# Fitting a minibinder to a strand and helix of an acetyltransferase

The surface covered by this binder lies near the N-terminus of [ribosomal protein bS18]-alanine N-acetyltransferase from Gammaproteobacteria. It takes in a loop, the strand that follows, a nearby helix and a patch of charged side chains. All structures and changes in binding described here were computed, and none was checked by experiment.

Target sequence: MSPMLTIIRPMTEADVPSIIEIDREIHYSSWTEEWFYRALKEPYRAYVVEQDHQIFGFAVMRYIADEGELLNIGMAKHQQHQGYGKQLFLYLIKTAQQKNIRHIFLEVRASNATARRLYEQCGFQPIDVRKAYYQLPQVEEAIVYQLNL

Starting minibinder, 74 residues: QPNDGNVEWRFEFLSPDIIVFRSTNGEFVWLDMSGVKDEAEKERIKRRVRERAEEIRGVKSLDAMVELVRELAR

Predicted starting complex, target first:
């Protein structure tokens, strides 16, 4: 039996403990539990990626008017670099299109060449630079990207 | 998202590897089979989804839909 079947779906309250563990594993500055529960309600929407009842990825979007913003996205380290991040990203784009979103924004560390390459391949374009946006592990600027749908 | 009993779910085959389940109140569940190497297994899953289309339409909540997707993928 192959565990290669992946389900991508909305996040529920029951998922939050697993998501907190992933967020703490992968980010220098993790979100609070309260923030994840808030992300389950408008104007936010949250999503998870799972295999065989195990959650290993998540994303949080905010939708206001015709704009979406990717506020947080994460994949457990043992599942990184296997294409699941791309599939989650494609799910987010399709979900935004069904909600009549016209523009998606995100920020990314300037040094994250792998993520930046992926976003540019998906049609995102850099539109701004925010100096000193990231503080850990050292001060680093963010590149703001926009995708028009 | 309220679940009020007027929710219906439908499916579509988005690609050879992806089945999308969507509800009338805007919920989406994707079953991604791109990691399944056996094409016959993918076709068996798709057949099960088609055969249980009426059951899918009758699902009343996200949790129930996710559980049914897990069963369909087994």
């Amino acid at each position: 039996m192959s565990p290669m079947l992946t389900i991508i779906r909305p996040m529920t309250e029951a998922d939050v403990p697993s998501i907190i563990e992933i967020d703490r594993e992968i980010h220098y500055s993790s979100w609070t539990e309260e923030w994840f529960y808030r992300a389950l309600k408008e104007p936010y929407r949250a999503y998870v990626v799972e295999q065989d009842h195990q959650i290993f990825g998540f994303a949080v979007m905010r939708y206001i008017a015709d704009e979406g913003e990717l506020l947080n996205i994460g994949m457990a380290k043992h599942q990184q670099h296997q294409g699941y991040g791309k599939q989650l990203f494609l799910y987010l784009i399709k979900t935004a299109q069904q909600k009549n979103i016209r523009h998606i924004f995100l920020e990314v560390r300037a040094s994250n060449a792998t993520a930046r390459r992926l976003y540019e391949q998906c049609g995102f374009q850099p539109i701004d630079v925010r100096k000193a946006y990231y503080q850990l592990p050292q001060v680093e600027e963010a590149i703001v990207y926009q995708l028009n749908l | 998202q309220p679940n009020d009993g007027n929710v219906e779910w439908r499916f579509e085959f988005l690609s050879p590897d992806i089945i999308v389940f969507r509800s009338t109140n805007g919920e989406f569940v994707w079953l991604d089979m791109s990691g399944v190497k056996d094409e016959a297994e993918k076709e068996r899953i798709k057949r099960r989804v088609r055969e249980r289309a009426e059951e899918i339409r009758g699902v009343k909540s996200l949790d129930a839909m996710v559980e049914l997707v897990r069963e369909l993928a087994r």

The binder's third strand paired with the target's strand, with backbone hydrogen bonds from binder Trp30 and Asp32 to target Ile8 and Thr6, respectively. Binder Phe28 and Trp30 leaned on the target helix around Tyr91, while a hydrophobic cluster gathered on Leu5 in the target loop. The binder's second helix covered target Ile7, Arg9 and Pro10.

Each round applied mutations to the current lead, the best design up to that point, and was judged against it.

## The paired strands and their flanks

Round 1 changed binder Val29 to Lys and Val66 to Ser: a far worse binder, by prediction. The valines, on the third strand and second helix, had both rested against target Arg9. The variant could not be placed reliably, so its contacts were unknown. Putting a positive charge beside arginine while removing nonpolar cover was a plausible cause.

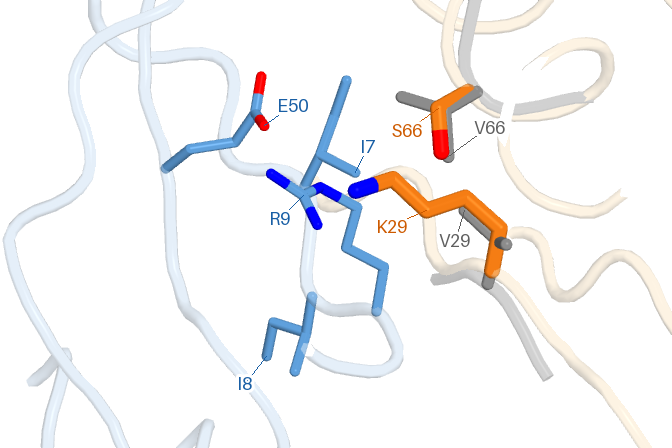
Val29 to Lys and Val66 to Ser, laid onto the earlier pose, with old side chains gray, new ones orange, and target Ile7, Ile8, Arg9 and Glu50 blue. Here and below, any dashes link polar atoms that lie close in one sampled model; only those that persist from model to model count as bonds in the text.

Due to Phe28 to Ile and Val66 to Tyr in round 2, the modelled interaction was severely undermined. Ile28 kept the backbone hydrogen bond and packing with target Tyr91, but touched Lys94 in place of Gln98. Tyr66 stayed on target Arg9, reached Ile7 and hydrogen-bonded to Glu50. These contacts did not explain the loss.

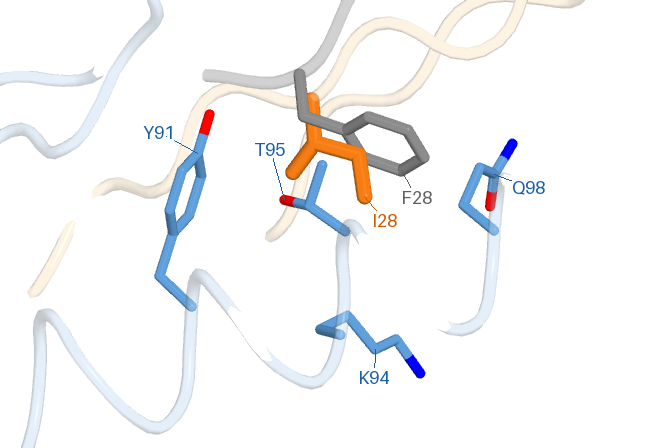
Phe28 to Ile beside target Tyr91, Lys94, Thr95 and Gln98.

Carrying Trp30 to Tyr and Val36 to Ala, the round 3 complex was predicted to be about as stable as the current lead. The binder sat differently, with the backbone of Tyr30 pairing with target Thr6 instead of Ile8. Tyr30 left target Tyr91 and Lys94 and hydrogen-bonded to the backbone of Gln87, while the short Ala36 lost target Leu5. Gains and losses may have balanced.

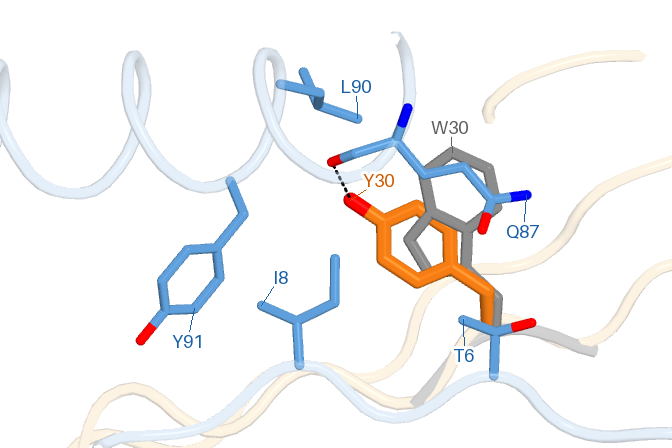
Trp30 to Tyr near target Thr6, Ile8, Gln87, Leu90 and Tyr91, with the old binder laid onto the new pose.

In the presence of Phe28 to Glu and Leu31 to Tyr in round 4, computed binding appeared unaffected. In a different pose, Glu28 paired with the backbone of target Ile8, and its carboxylate formed a salt bridge with Lys94. Tyr31 lay against target Pro3, whereas the leucine had met Leu5.

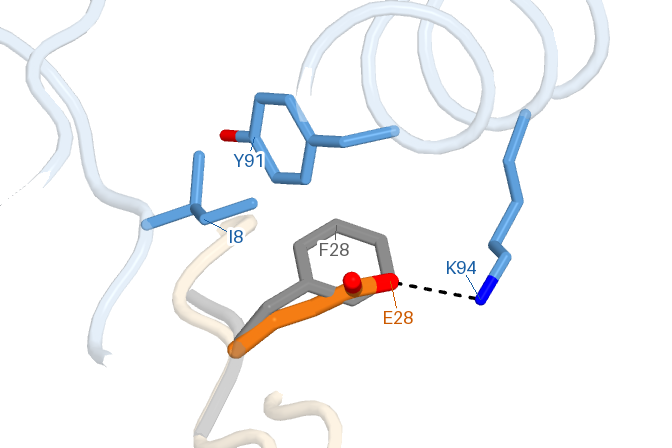
Phe28 to Glu, overlaid in the new pose, with target Ile8, Tyr91 and Lys94.

Round 5's variant, Leu62 to Phe with Ala73 to Phe, showed much poorer predicted binding. On the second helix, Phe62 kept target Pro10 and added Thr12, and Phe73 settled against target Leu5, which alanine had only grazed. The added contacts gave no reason for the drop, though the rings may have been too bulky for this helix face.

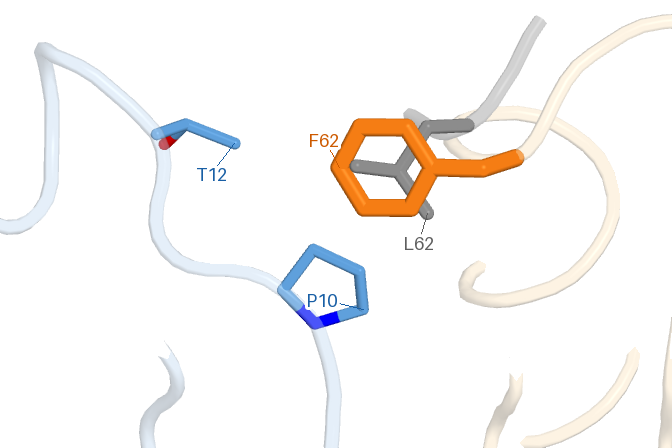
Leu62 to Phe beside target Pro10 and Thr12.

Round 6 changed Glu27 to Gln and Val36 to Ile: essentially no change in predicted binding. Neutral Gln27 gave up the salt bridge to target Arg45, while the larger Ile36 reached target Pro3 as well as Leu5. Extra packing may have offset the lost charge pair. The starting design remained the current lead.

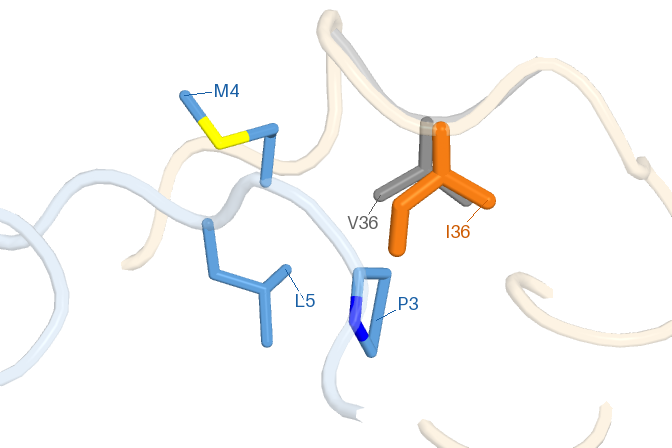
Val36 to Ile beside target Pro3, Met4 and Leu5.

## The sheet facing the target helix

Due to Phe28 to Asn and Trp30 to Phe in round 7, the modelled interaction was reinforced. Asn28 preserved the contacts with target Tyr91 and added hydrogen bonds to Thr95 and Gln98, polar partners well suited to a small amide. Phe30 kept tryptophan's backbone pairing and its packing against target Ile8, Leu90, Tyr91 and Lys94.

Elsewhere, binder Glu12 gained a salt bridge to target Lys94, and binder Arg22 came to rest on Gln98. Neither mutation could be credited alone, and both were carried forward in the current lead.

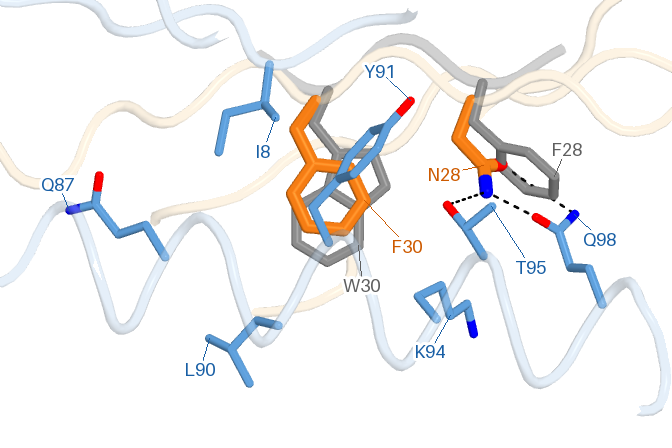
Phe28 to Asn and Trp30 to Phe among target Ile8, Gln87, Leu90, Tyr91, Lys94, Thr95 and Gln98.

Carrying Phe30 to Tyr and Asp32 to Asn, the round 8 complex was predicted to be less stable than the current lead. Both backbone pairings survived, but Tyr30 packed only against target Tyr91. Asn32 still hydrogen-bonded to target Gln87 but lost its packing there and on Thr6. The links from binder Glu12 to Lys94 and from binder Asn28 to Thr95 also disappeared, suggesting a looser fit along the target helix.

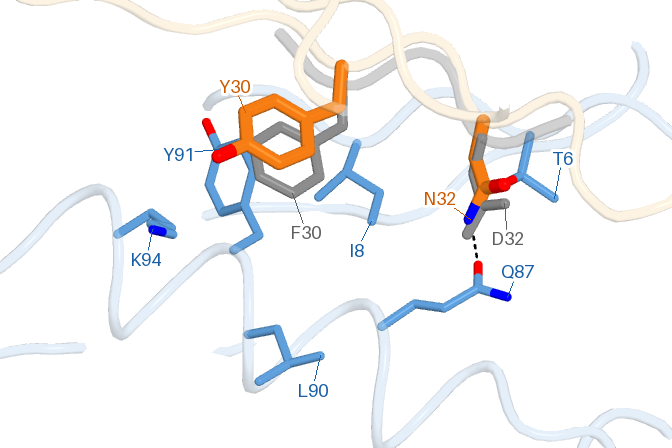
Phe30 to Tyr and Asp32 to Asn with target Thr6, Ile8, Gln87, Leu90, Tyr91 and Lys94.

In the presence of Glu12 to Gln and Asn28 to Ser in round 9, computed binding appeared diminished. Uncharged Gln12, on the first strand, lost the salt bridge to target Lys94. The pose changed, and Ser28 paired with the backbone of target Ile8, without the bonds to Thr95 and Gln98. Either loss of polar contact could have contributed.

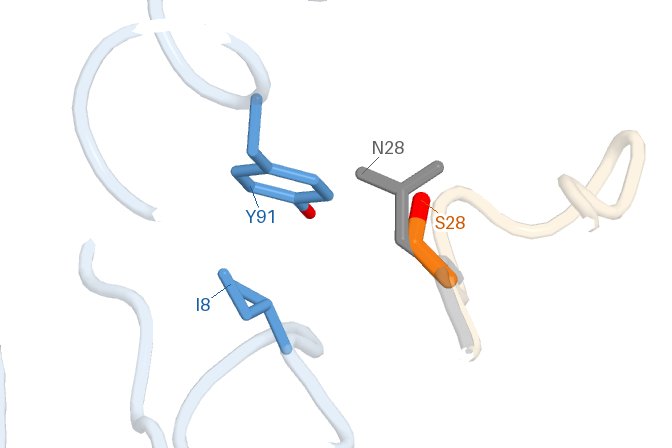
Asn28 to Ser, overlaid in the new pose, with target Ile8 and Tyr91.

Round 10's variant, Arg22 to Tyr with Gly35 to Phe, showed far poorer predicted binding. On the second strand, Tyr22 replaced a positive charge near target Lys94 with packing, but left Gln98. Phe35 lay against target Met4, and the binder adopted another pose. Since these local changes looked harmless, the contacts left the large decline unexplained.

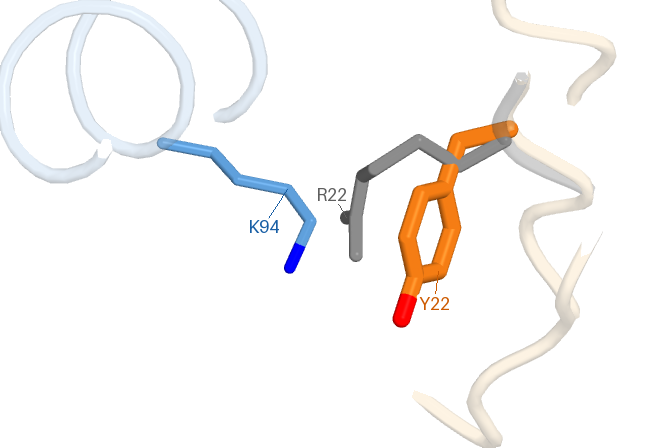
Arg22 to Tyr, overlaid in the new pose, beside target Lys94.

Round 11 changed Ile18 to Lys and Asn28 to Phe: no appreciable change in predicted binding. Ile18 had only brushed target Leu90, and lysine found no lasting partner. In a different pose, Phe28 paired with the backbone of target Ile8 and leaned on Tyr91 and Lys94. Aromatic packing perhaps compensated for the amide's lost hydrogen bonds.

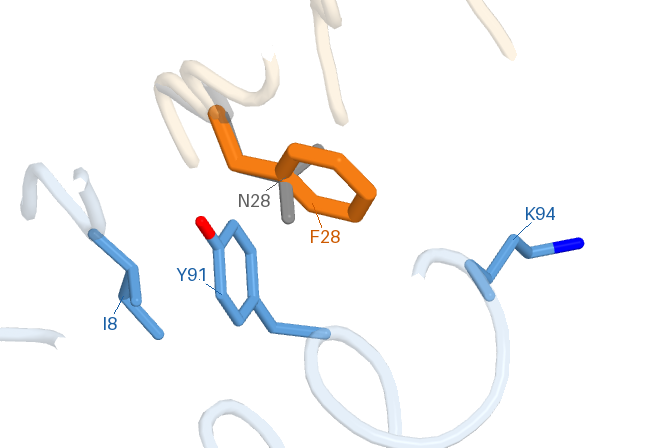
Asn28 to Phe, overlaid in the new pose, with target Ile8, Tyr91 and Lys94.

With Asn28 to Tyr and Gly35 to Tyr in round 12, the modelled strength of the interaction was undisturbed. The binder shifted, so that Tyr28 paired with target Ile8, Phe30 with target Thr6, and the backbone of Gly26 bonded to target Tyr91. In exchange, binder Glu12, Arg22 and Val29 lost their contacts with Lys94, Gln98 and Arg9, respectively. Tyr35 made no persistent contact.

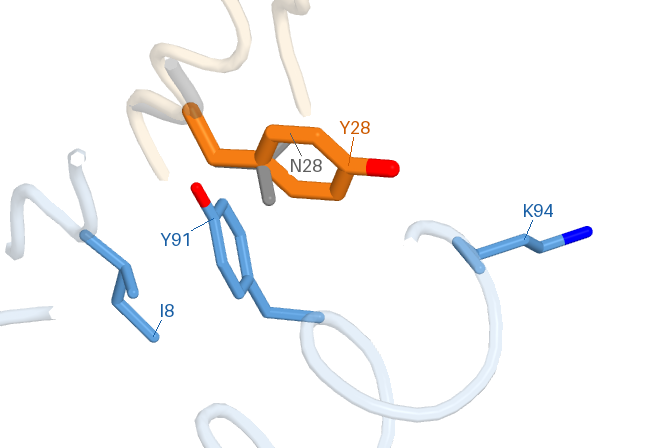
Asn28 to Tyr, overlaid in the new pose, near target Ile8, Tyr91 and Lys94.

Carrying Asn28 to His and Ile45 to Val, the round 13 complex was predicted to be less stable than the current lead. In a changed pose, His28 paired with target Ile8 and touched Tyr91 and Lys94, giving up the bonds to Thr95 and Gln98. The shorter Val45, on the first helix, no longer reached target Leu5. Phe28 had made the same contacts as His28 in round 11 without a net penalty, so those contacts alone did not explain the result.

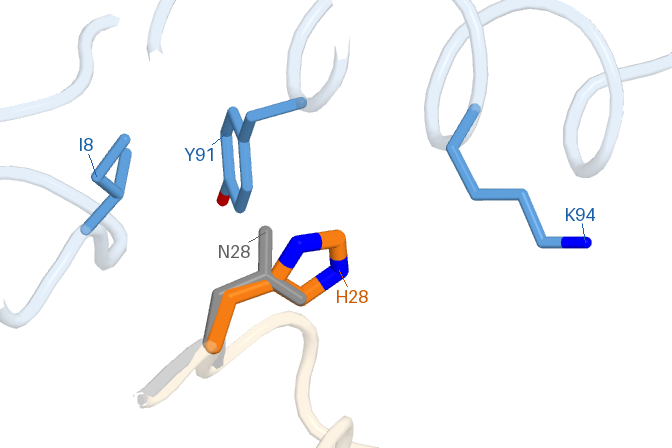
Asn28 to His, overlaid in the new pose, beside target Ile8, Tyr91 and Lys94.

## The charged patch and the N-terminal loop

In the presence of Glu27 to Asp and Glu41 to Phe in round 14, computed binding appeared enhanced. In the round 7 design, Glu27 had merely skimmed target Pro10. The shorter Asp27 packed against it and recovered the salt bridge to target Arg45 seen at the start.

On the first helix, Phe41 replaced an unengaged acid with a ring against target Pro3 and Leu5, a natural match for those nonpolar residues. Binder Phe30 lost its packing on Ile8. Either mutation or both may have supplied the gain, and both entered the current lead.

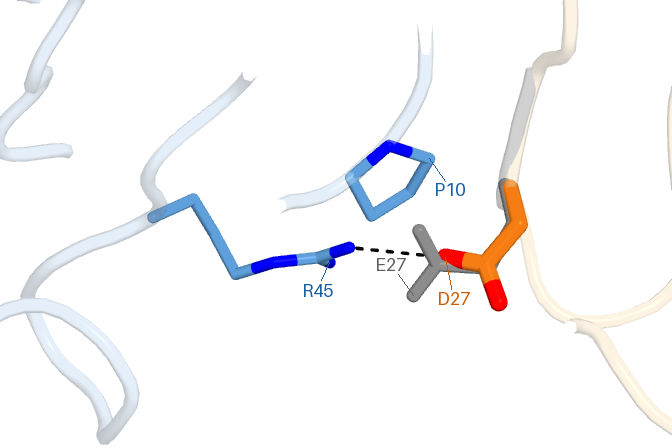
Glu27 to Asp beside target Pro10 and Arg45.

Round 15's variant, Val29 to Gln with Arg70 to Asn, showed much poorer predicted binding. Gln29 touched target Ile7 as well as Arg9, while Asn70 kept target His53 but lost the salt bridge to Glu50. Binder Ile45 also came off Leu5, although binder Arg22 and Leu62 gained contacts with Gln98 and Thr12. The broken charge pair, or a polar group in valine's place as in round 1, may have been responsible.

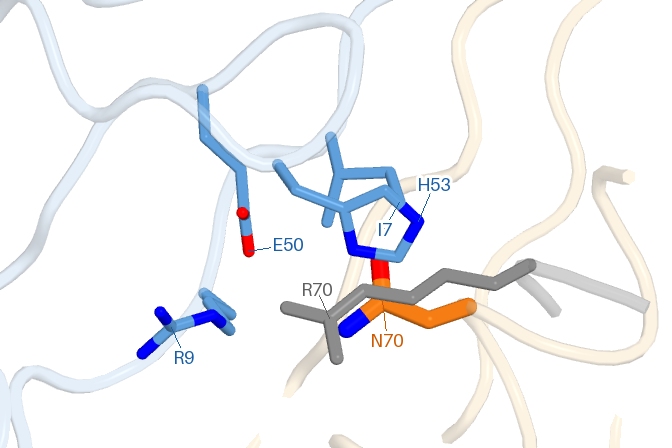
Arg70 to Asn with target Ile7, Arg9, Glu50 and His53.

## The rim of the interface and beyond

Round 16 changed Arg47 to Glu and Glu54 to Asp: no real change in predicted binding. Neither of these first-helix positions engaged the target before or after, which probably explained why even a charge reversal was tolerated.

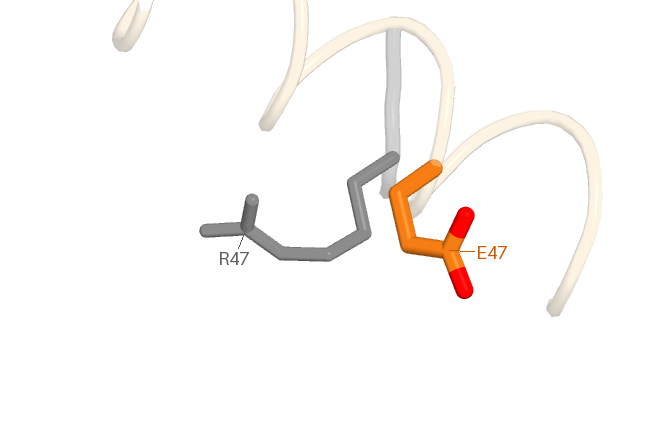
Arg47 to Glu, with no target residue close enough to draw.

With Gln1 to Met and Thr24 to Ser in round 17, the modelled interaction was essentially undisturbed. Both loop positions lacked a lasting target partner in either form. Binder Phe41 lost its contact with target Pro3, suggesting that this particular contact was dispensable.

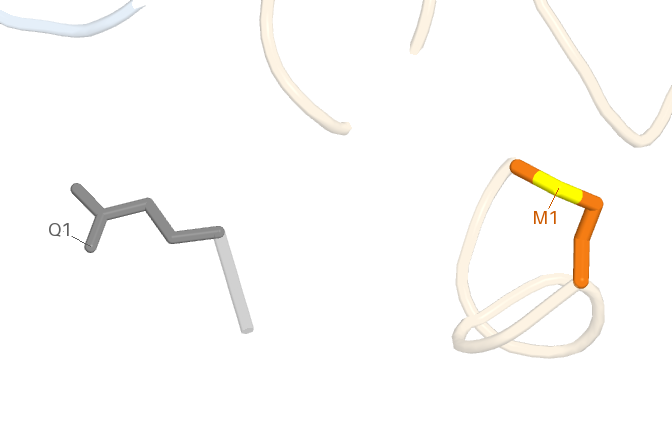
Gln1 to Met, overlaid in the new pose, with no target residue near enough to show.

Carrying Gly35 to Asn and Ile45 to Val, the round 18 complex was predicted to be about as stable as the current lead. Asn35 only grazed target Met4, Gln82, Tyr84 and Gln87, and Val45 again lost Leu5. This tolerance pointed toward His28 as the liability in round 13, although the designs differed elsewhere and Phe41 may have covered for the smaller valine here.

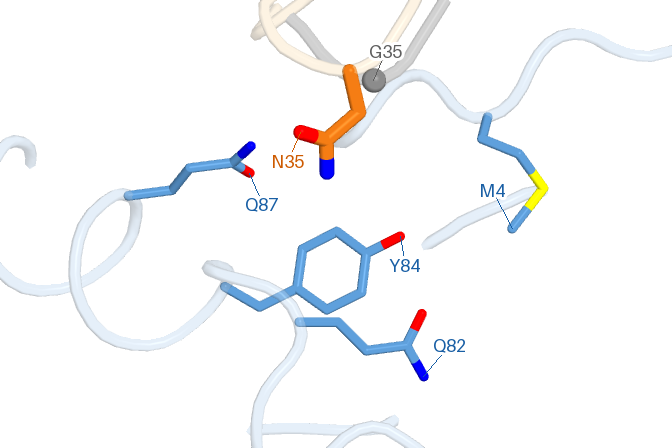
Gly35 to Asn near target Met4, Gln82, Tyr84 and Gln87.

## The whole interface

The best design came from round 14 and was predicted to bind far better than the start. It carried Glu27 to Asp, Phe28 to Asn, Trp30 to Phe and Glu41 to Phe, and its interface was modelled with confidence.

Final sequence: QPNDGNVEWRFEFLSPDIIVFRSTNGDNVFLDMSGVKDEAFKERIKRRVRERAEEIRGVKSLDAMVELVRELAR

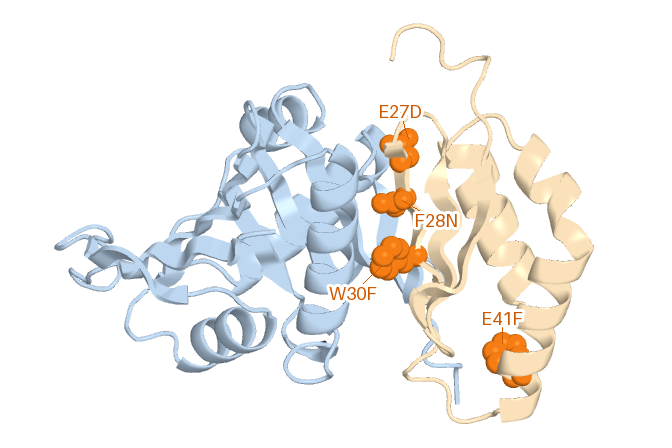
The final complex, with the target pale blue, the binder pale orange and the side chains that differ from the start as orange spheres.

The predictions favored a binder strand paired with target Ile8 and Thr6 through positions 30 and 32. Facing the target helix, the preferred combination was a nonpolar ring at 30 and a small amide at 28 that reached Thr95 and Gln98, although variants with Phe or Tyr at 28 did about as well in other poses. Complementary charges flanked this center, with binder Glu12 at target Lys94, Asp27 at target Arg45 and Arg70 at target Glu50. Hydrophobic binder residues at 31, 33, 36, 41 and 45 surrounded target Leu5, while aliphatic ones at 29, 62, 66 and 69 covered target Ile7, Arg9 and Pro10.

The predictions disfavored variants with polar side chains at binder position 29, large rings on the second helix, or the charge removed from 12, 22 or 70. Because mutations came in pairs, each of these warnings remained an inference. Extra contacts alone were a poor guide, and the predicted gains came when well-matched side chains were added while the strand pairing stayed in place.